User: My target is a DUF433 domain-containing protein from Planctomycetia. How does the starting minibinder sit on it?

Target: MSGLAFQAEAPPLRADAGGTVRVGETRLTLDLIVEQYENGMTPEDLVRAYDALALTDAYAVIAYYLRHRDEVRAYLAGRAVEAWDLRQEIEARGPRPSRAALLARRGEREGSDAPASE

Starting binder: MSEVEKIKKKIEEGKLSKAELADLLAEAAKELLKGKYSKKKINKIADYLTYEFQKLVAFSQDPEFKAEVALSILETIVRLKQ

Folding the sequences together gives this model.
């Protein structure tokens, strides 16, 4: 008698000591993956964009997000407040090159496509 | 040679992957900001800056562009040290 056995698998997500949720053993965060997915990136796009990310992990993280949208969005909302405060502190110390300026440097050297979403 | 100059040269060589650059920038924040901010605050700064780095480089495979983004973030770390 043979057959396929199914096993429960935890998503490839771990919280570090500071409470940041990361993908597998990478520095990539749940925040980044969800934001890029909501901006239109597929799991395959994510793997092309981020060399540390395995395709199976990209699918597993997105599947977890889609099943637990409210919980993940609540987690991300709390982090967004802290990130906003930190951004304001950093920018008070001086101007940074805009995203447009950095993309223009890329366009001058390679003639690249800029993404439509920001 | 200063620590900032060593980090800058490593970025400019253009041989580091996106993951390696993110690691380098996180370690630069931890090293250069030691004594200025708490360890907890430095970790948050490192997370924020590496998150921004990964967003900006998502669509490029050009080693010069990812180096330029990394250099701009190093400059931010230097300003935070001051």
């Amino acid at each position: 008698m043979s057959g396929l056995a199914f096993q429960a698998e935890a998503p490839p997500l771990r919280a570090d000591a500071g409470g940041t949720v990361r993908v597998g053993e990478t520095r990539l965060t749940l925040d980044l993956i969800v934001e890029q997915y909501e901006n239109g990136m597929t799991p395959e796009d994510l793997v092309r964009a981020y060399d540390a990310l395995a395709l199976t992990d990209a699918y597993a993280v997105i599947a977890y997000y889609l099943r637990h949208r409210d919980e993940v969005r609540a987690y991300l909302a709390g982090r967004a407040v802290e990130a906003w405060d930190l951004r304001q502190e950093i920018e008070a110390r001086g101007p940074r090159p805009s995203r447009a300026a950095l993309l223009a440097r890329r366009g001058e050297r390679e003639g690249s496509d800029a993404p439509a979403s920001e | 040679m200063s620590e900032v100059e060593k980090i800058k040269k490593k970025i400019e060589e253009g041989k580091l992957s996106k993951a390696e650059l993110a690691d380098l920038l996180a370690e630069a924040a931890k090293e250069l900001l030691k004594g200025k901010y708490s360890k907890k605050k430095i970790n948050k700064i490192a997370d924020y800056l590496t998150y921004e780095f990964q967003k900006l480089v998502a669509f490029s495979q050009d080693p010069e562009f990812k180096a330029e983004v990394a250099l701009s973030i190093l400059e931010t770390i230097v300003r935070l040290k001051q």

Expert: The structures and binding outcomes here are all predictions, with no experimental measurements behind them. The binder's third helix supplies much of the interface: Y48 lies against target L86, R87 and I90, while Y51 and Q54 meet the patch around target L32. From the fourth helix, F65 rests on target L102, L103 and R106, in an arginine-rich stretch.

User: What happens if the binder takes Y to K at position 51, L to G at 56, F to G at 59 and F to L at 65?

Expert: This mutant is predicted to be harmful. K51 forms a salt bridge with target E35 but leaves D31, G56 scarcely reaches target R99, and G59 loses target M41. L65 also gives up target L102 and R106, so lost packing may outweigh the new polar contacts.

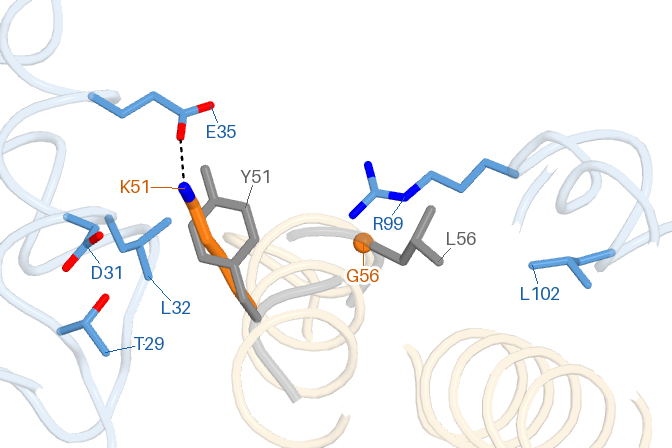
Y to K at position 51 and L to G at 56 (old side chains gray, new orange), with target L32, E35 and R99 in blue. The close-ups each come from a single predicted structure, whose polar contacts are dashed; only those that persist from model to model count as bonds in the text.

User: And A to D at position 26 with R to Y at 79?

Expert: The pair is predicted to be harmful. D26 gains a salt bridge to target R27, but Y79 lacks arginine's hydrogen bond to the target P95 backbone, and hydrogen bonds elsewhere disappear.

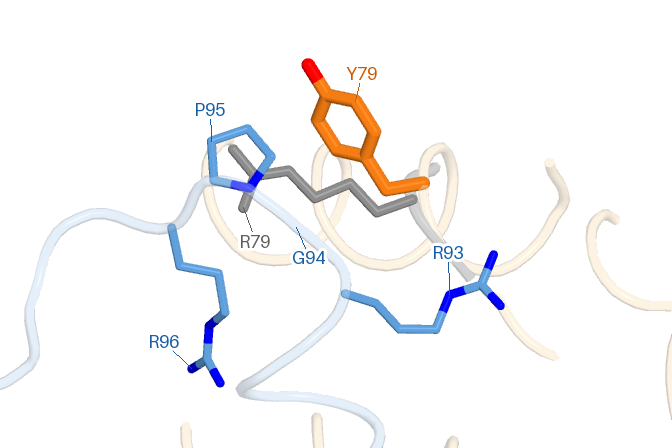
R to Y at position 79, near target G94 and P95.

User: What about D to Q at position 47 and F to A at 65?

Expert: Harmful, the prediction says. Neutral Q47 reduces the salt bridge with target R22 to a hydrogen bond, and little A65 cannot reach the target leucines.

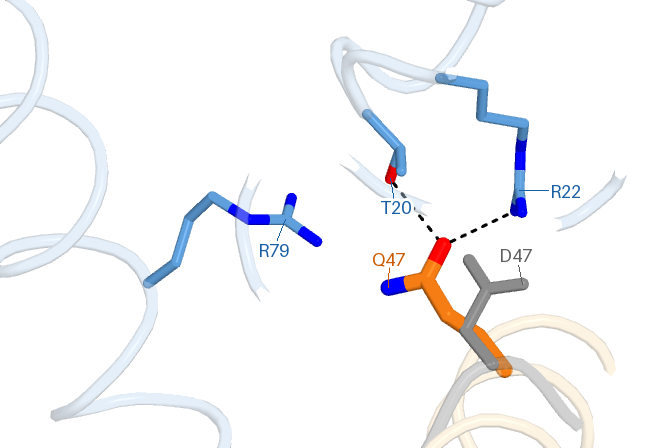
D to Q at position 47, beside target T20 and R22.

User: K to R at position 41, L to K at 56, E to Q at 64 and E to P at 68?

Expert: These are predicted to be harmful together. R41 preserves the bridge to target E89, but the others lose target R99, R109 and R105, respectively. Proline may also strain the helix.

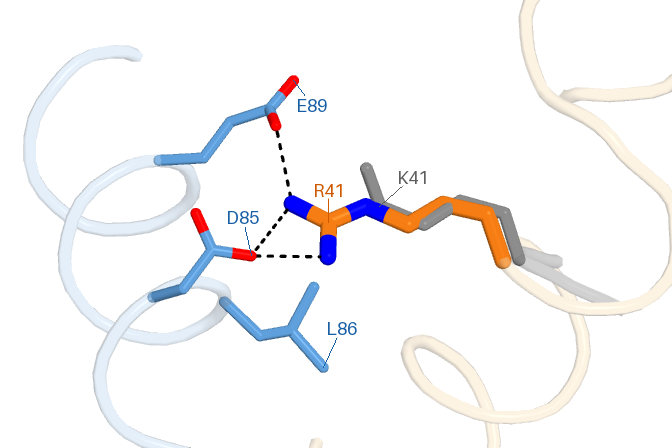
K to R at position 41, with target L86 and E89.

User: How about Y to D at position 48 and A to M at 58?

Expert: That is predicted to be very harmful. D48 trades broad aromatic packing for a salt bridge to target R87, plausibly leaving a charge against a greasy surface. M58 reaches more of the target, but binder Q54 loses its hold on target Y50.

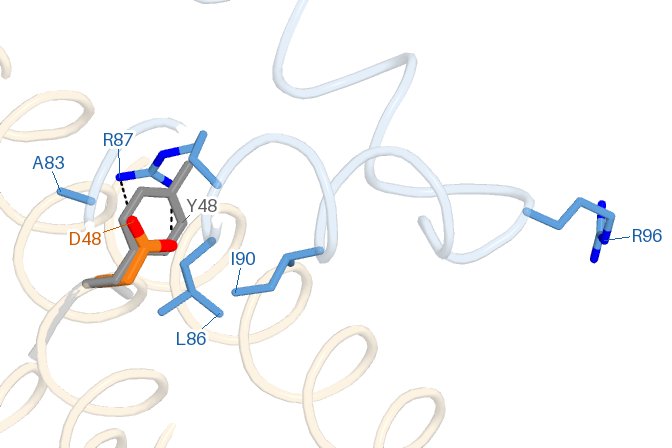
Y to D at position 48, facing target L86, R87 and I90.

User: L to E at position 56 and V to T at 57?

Expert: This mutant is predicted to be helpful and becomes the best design so far, so both replacements carry forward. Where leucine lay against target R99, E56 makes a backbone hydrogen bond with it and a salt bridge to target R96. An acid plausibly suits these arginines, though T57, which makes no lasting contact, could contribute indirectly.

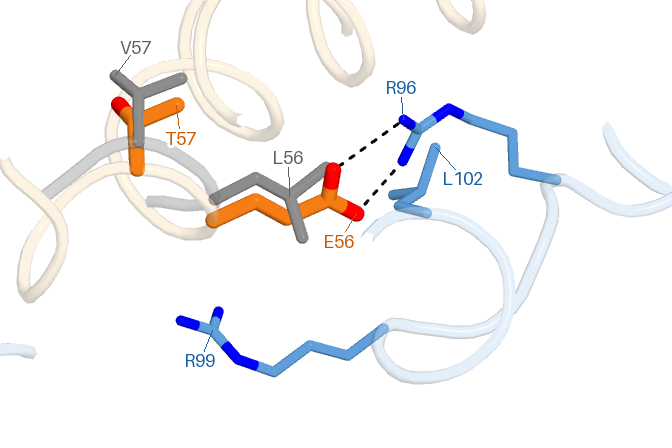
L to E at position 56 and V to T at 57, with target R96 and R99.

User: From there, Q to E at position 54, D to E at 62, F to M at 65 and E to R at 75?

Expert: The set is predicted to be harmful. E54 keeps glutamine's contacts, but E62 and R75 lose bridges to target R106 and R105, and M65 holds only the leucines, releasing target R99 and R106.

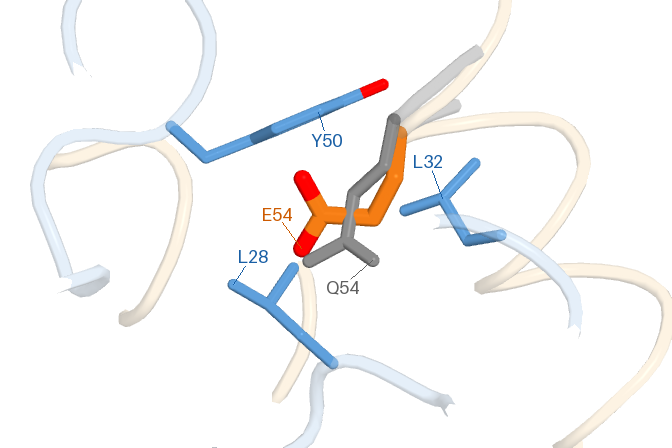
Q to E at position 54, among target L28, L32 and Y50.

User: A to P at position 19, Y to F at 51, Q to A at 54 and K to N at 55?

Expert: The predicted effect is very harmful. F51 lacks the hydroxyl and N55 the charge that engaged target E35. A54 loses target L28 and L32, and P19 cannot donate a backbone hydrogen bond to target D51. No single loss can be blamed.

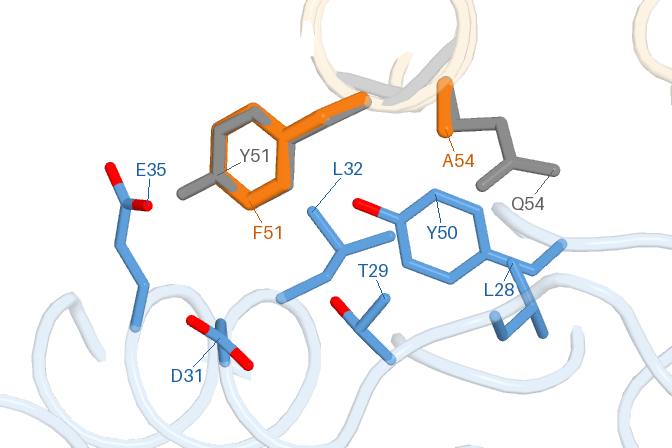
Y to F at position 51 and Q to A at 54, with target L32, E35 and Y50.

User: K to P at position 8, A to G at 58, F to Y at 59 and L to P at 80?

Expert: This combination is predicted to be harmful. Y59 adds a hydrogen bond to target D45, but G58 and P80 surrender packing against target Y50 and I90. Glycine and prolines probably unsettle the helices too.

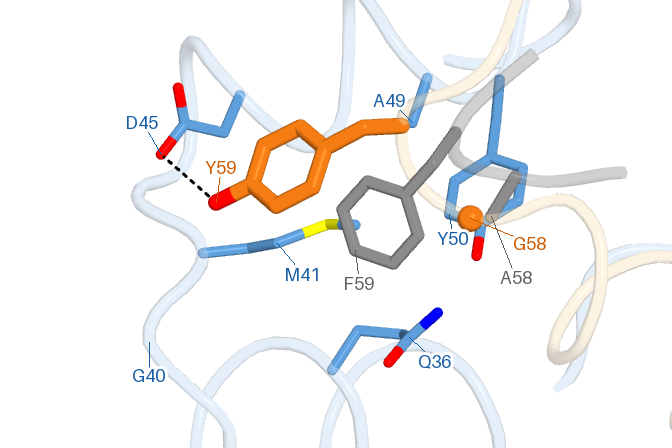
A to G at position 58 and F to Y at 59, near target M41, D45 and Y50.

User: K to H at position 8, S to F at 17, D to I at 47 and T to S at 50?

Expert: They are predicted to be harmful. F17 drops the hydrogen bond to target D51, I47 cannot pair with target R22, and the smaller S50 only grazes target R27.

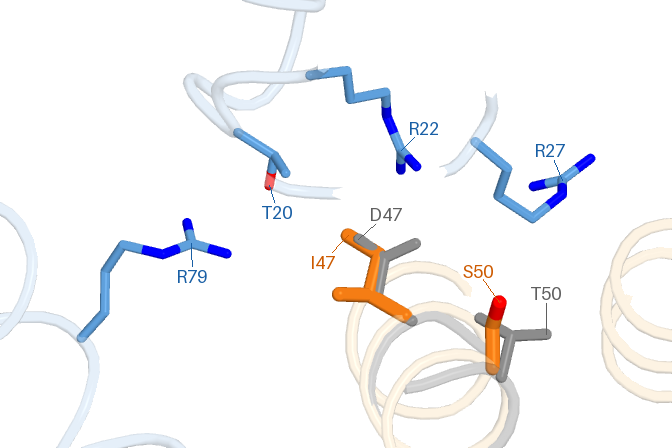
D to I at position 47 and T to S at 50, beside target T20, R22 and R27.

User: What of D to R at position 23, E to K at 52, E to V at 68 and L to M at 80?

Expert: A harmful result is predicted. Reversing the charge at 23 breaks the bridge to target R27, and V68 loses the one to target R109. New contacts from K52 to target E91 and M80 to target R93 apparently do not compensate.

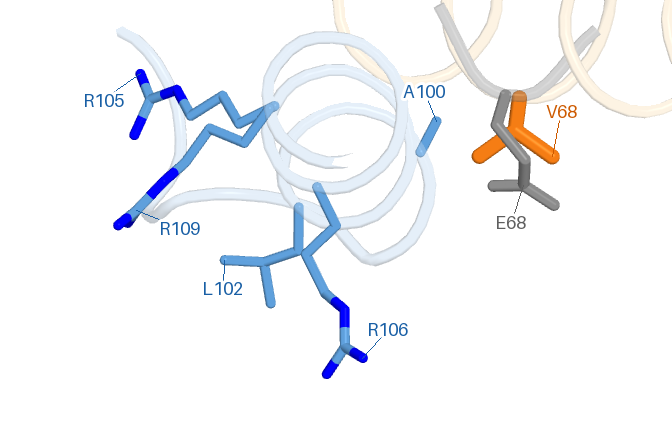
E to V at position 68, with target A100, R105 and R109.

User: A to K at position 22, D to W at 47, E to R at 52 and V to L at 69?

Expert: This one is predicted to be severely harmful. K22 and R52 put positive charges beside target R27 and R96, probably causing repulsion, while W47 abandons the bridge to target R22 to lean on D31.

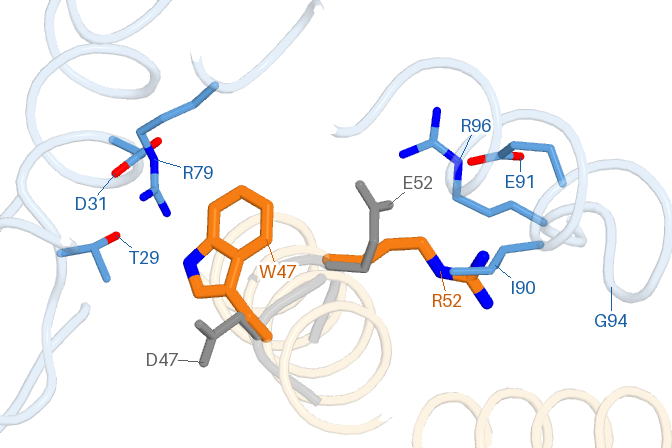
D to W at position 47 and E to R at 52, near target D31 and R96.

User: A to V at position 58 with R to K at 79?

Expert: The pair is predicted to be harmless but no better, so it is not kept. V58 extends its packing to target Q36 and M41, while K79 loses target G94. The effects may cancel, or both may be small.

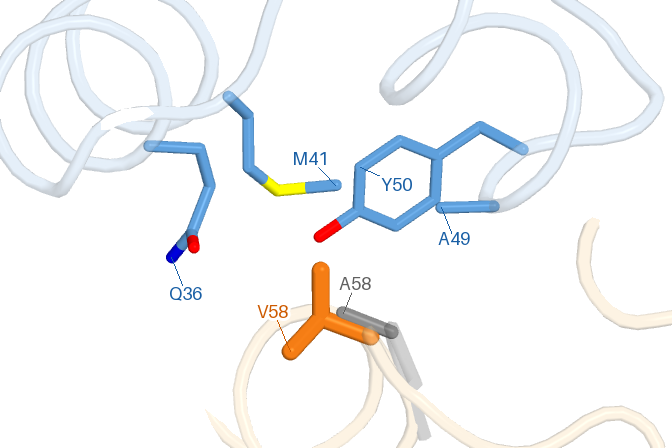
A to V at position 58, among target Q36, M41 and Y50.

User: Y to K at position 51, Q to I at 54, E to G at 56 and F to G at 59?

Expert: Together they are predicted to be harmful. K51 again pairs with target E35 while leaving D31. I54 loses the backbone hydrogen bond to target Y50, and the glycines forfeit target R96 and M41.

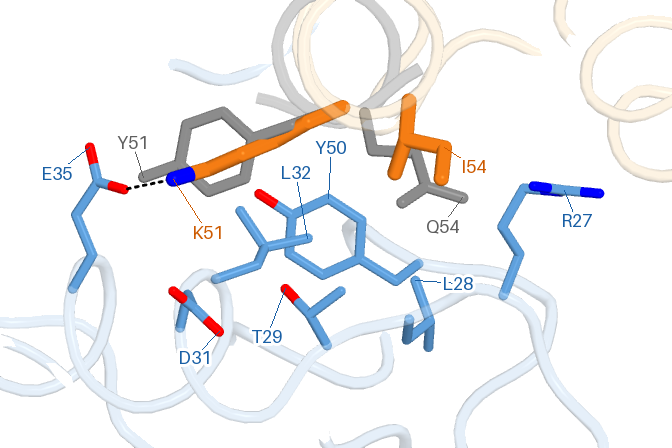
Q to I at position 54 and Y to K at 51, with target L32, E35 and Y50.

User: S to N at position 17, D to E at 23, K to L at 41 and F to D at 65?

Expert: That mutant is predicted to be harmful. E23 retains the bridge to target R27, but N17 loses the hydrogen bond to target D51 and L41 the bridge to target E89. D65 pairs with target R99 at the expense of covering the leucines.

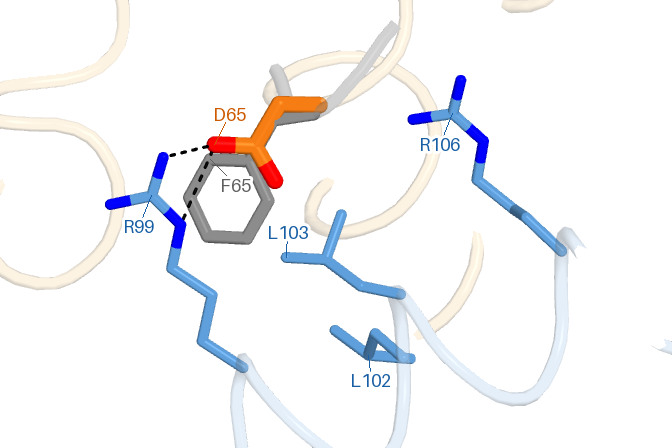
F to D at position 65, facing target R99, L102 and L103.

User: D to Q at position 62 and E to Q at 68?

Expert: These are predicted to be harmless, with no gain, and are left behind. Their salt bridges to target R106 and R109 vanish, so the contacts do not explain the unchanged outcome.

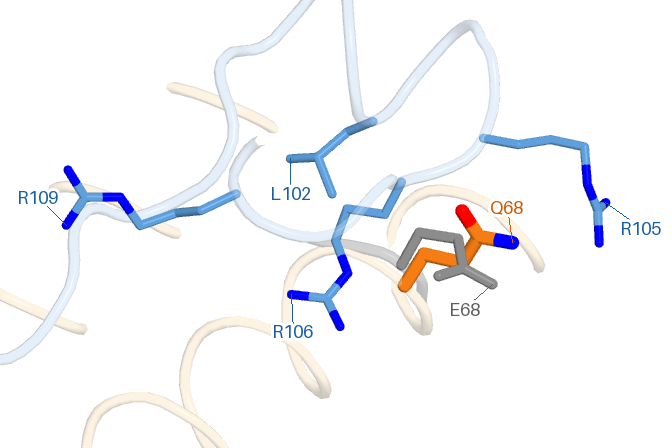
E to Q at position 68, near target L102, R106 and R109.

User: A to S at position 19, K to E at 40, E to D at 64 and K to L at 66?

Expert: The set is predicted to be helpful, and all four enter the best design so far. S19 keeps the backbone hydrogen bond to target D51 and adds another through its hydroxyl. D64 gains packing against target E110, though their like charges remain close. Positions 40 and 66 make no steady contact before or after, but shedding lysines may suit an arginine-rich partner. The credit cannot be divided.

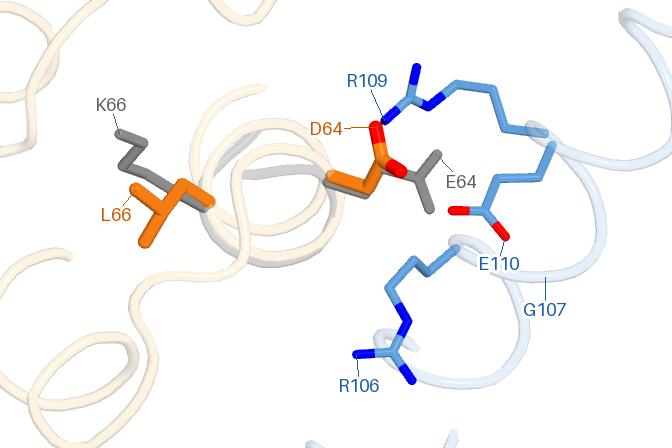
E to D at position 64 and K to L at 66, with target R106 and E110.

User: On that design, Q to H at position 54 and F to W at 59?

Expert: The prediction is harmless, with no real change, so neither stays. H54 preserves glutamine's contacts and adds target L28, while W59 still covers target M41 and reaches D45.

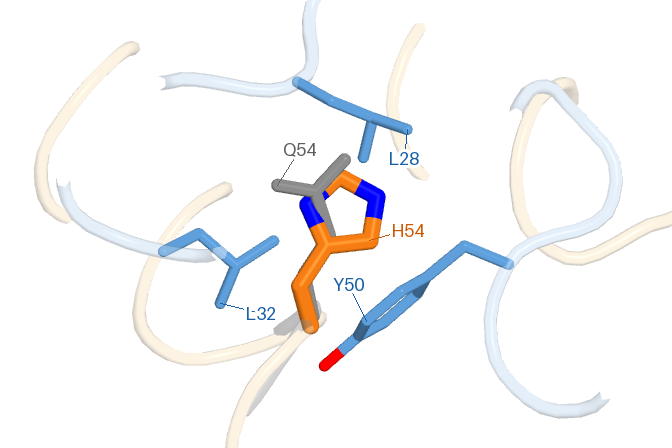
Q to H at position 54, among target L28, L32 and Y50.

User: Y to Q at position 48 and A to E at 67?

Expert: This is predicted to be harmless, about level with the best design so far, and is not adopted. Of tyrosine's partners, Q48 keeps only target I90. New bridges from E67 to target R109 and binder E52 to target R96 may offset that loss.

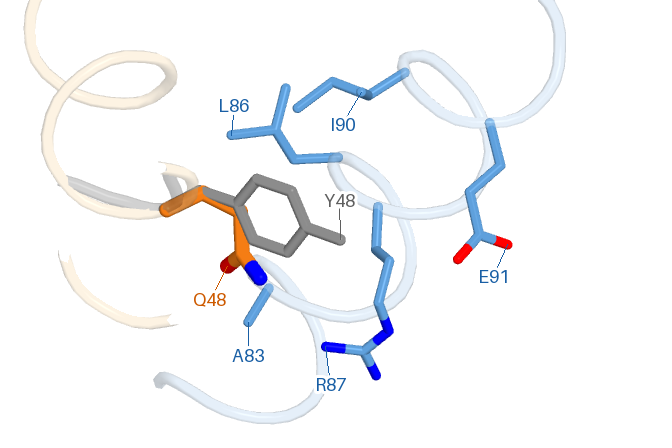
Y to Q at position 48, facing target L86, R87 and I90.

User: Which design is best overall, and what does this target want?

Expert: The best carries A to S at position 19, K to E at 40, L to E at 56, V to T at 57, E to D at 64 and K to L at 66. It is predicted to be far better than the start, with a confidently modelled interface.

Final binder: MSEVEKIKKKIEEGKLSKSELADLLAEAAKELLKGKYSKEKINKIADYLTYEFQKETAFSQDPDFLAEVALSILETIVRLKQ

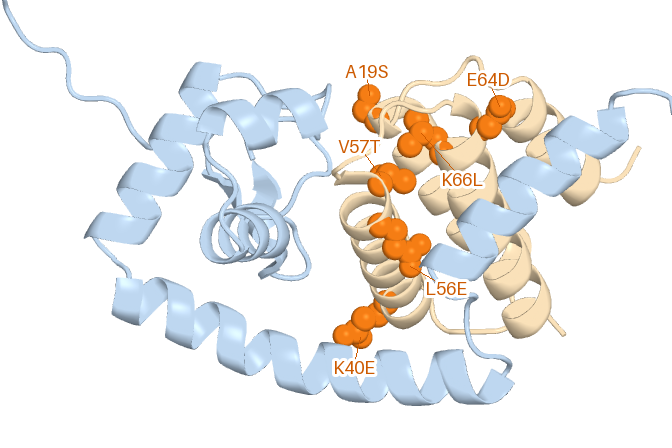
The final complex, with the target pale blue, the binder pale orange and side chains that differ from the start as orange spheres.

Because replacements come in groups, lessons about single positions are inferences. The predictions favor F65 over the target's leucines, Y51 and K55 engaging target E35, glutamine or histidine at 54 against target Y50, and an aromatic ring at 59 on target M41. Position 48 suits tyrosine and tolerates glutamine, at least alongside E67.

Around that core, they favor acids at 23, 47 and 56, facing target R27, R22 and R96, and serines at 17 and 19 for target D51. The acids at 62 and 68 appear dispensable. They disfavor positive charges added beside the target's arginines, aspartate in place of the rings at 48 and 65, and glycine or proline within the interface helices.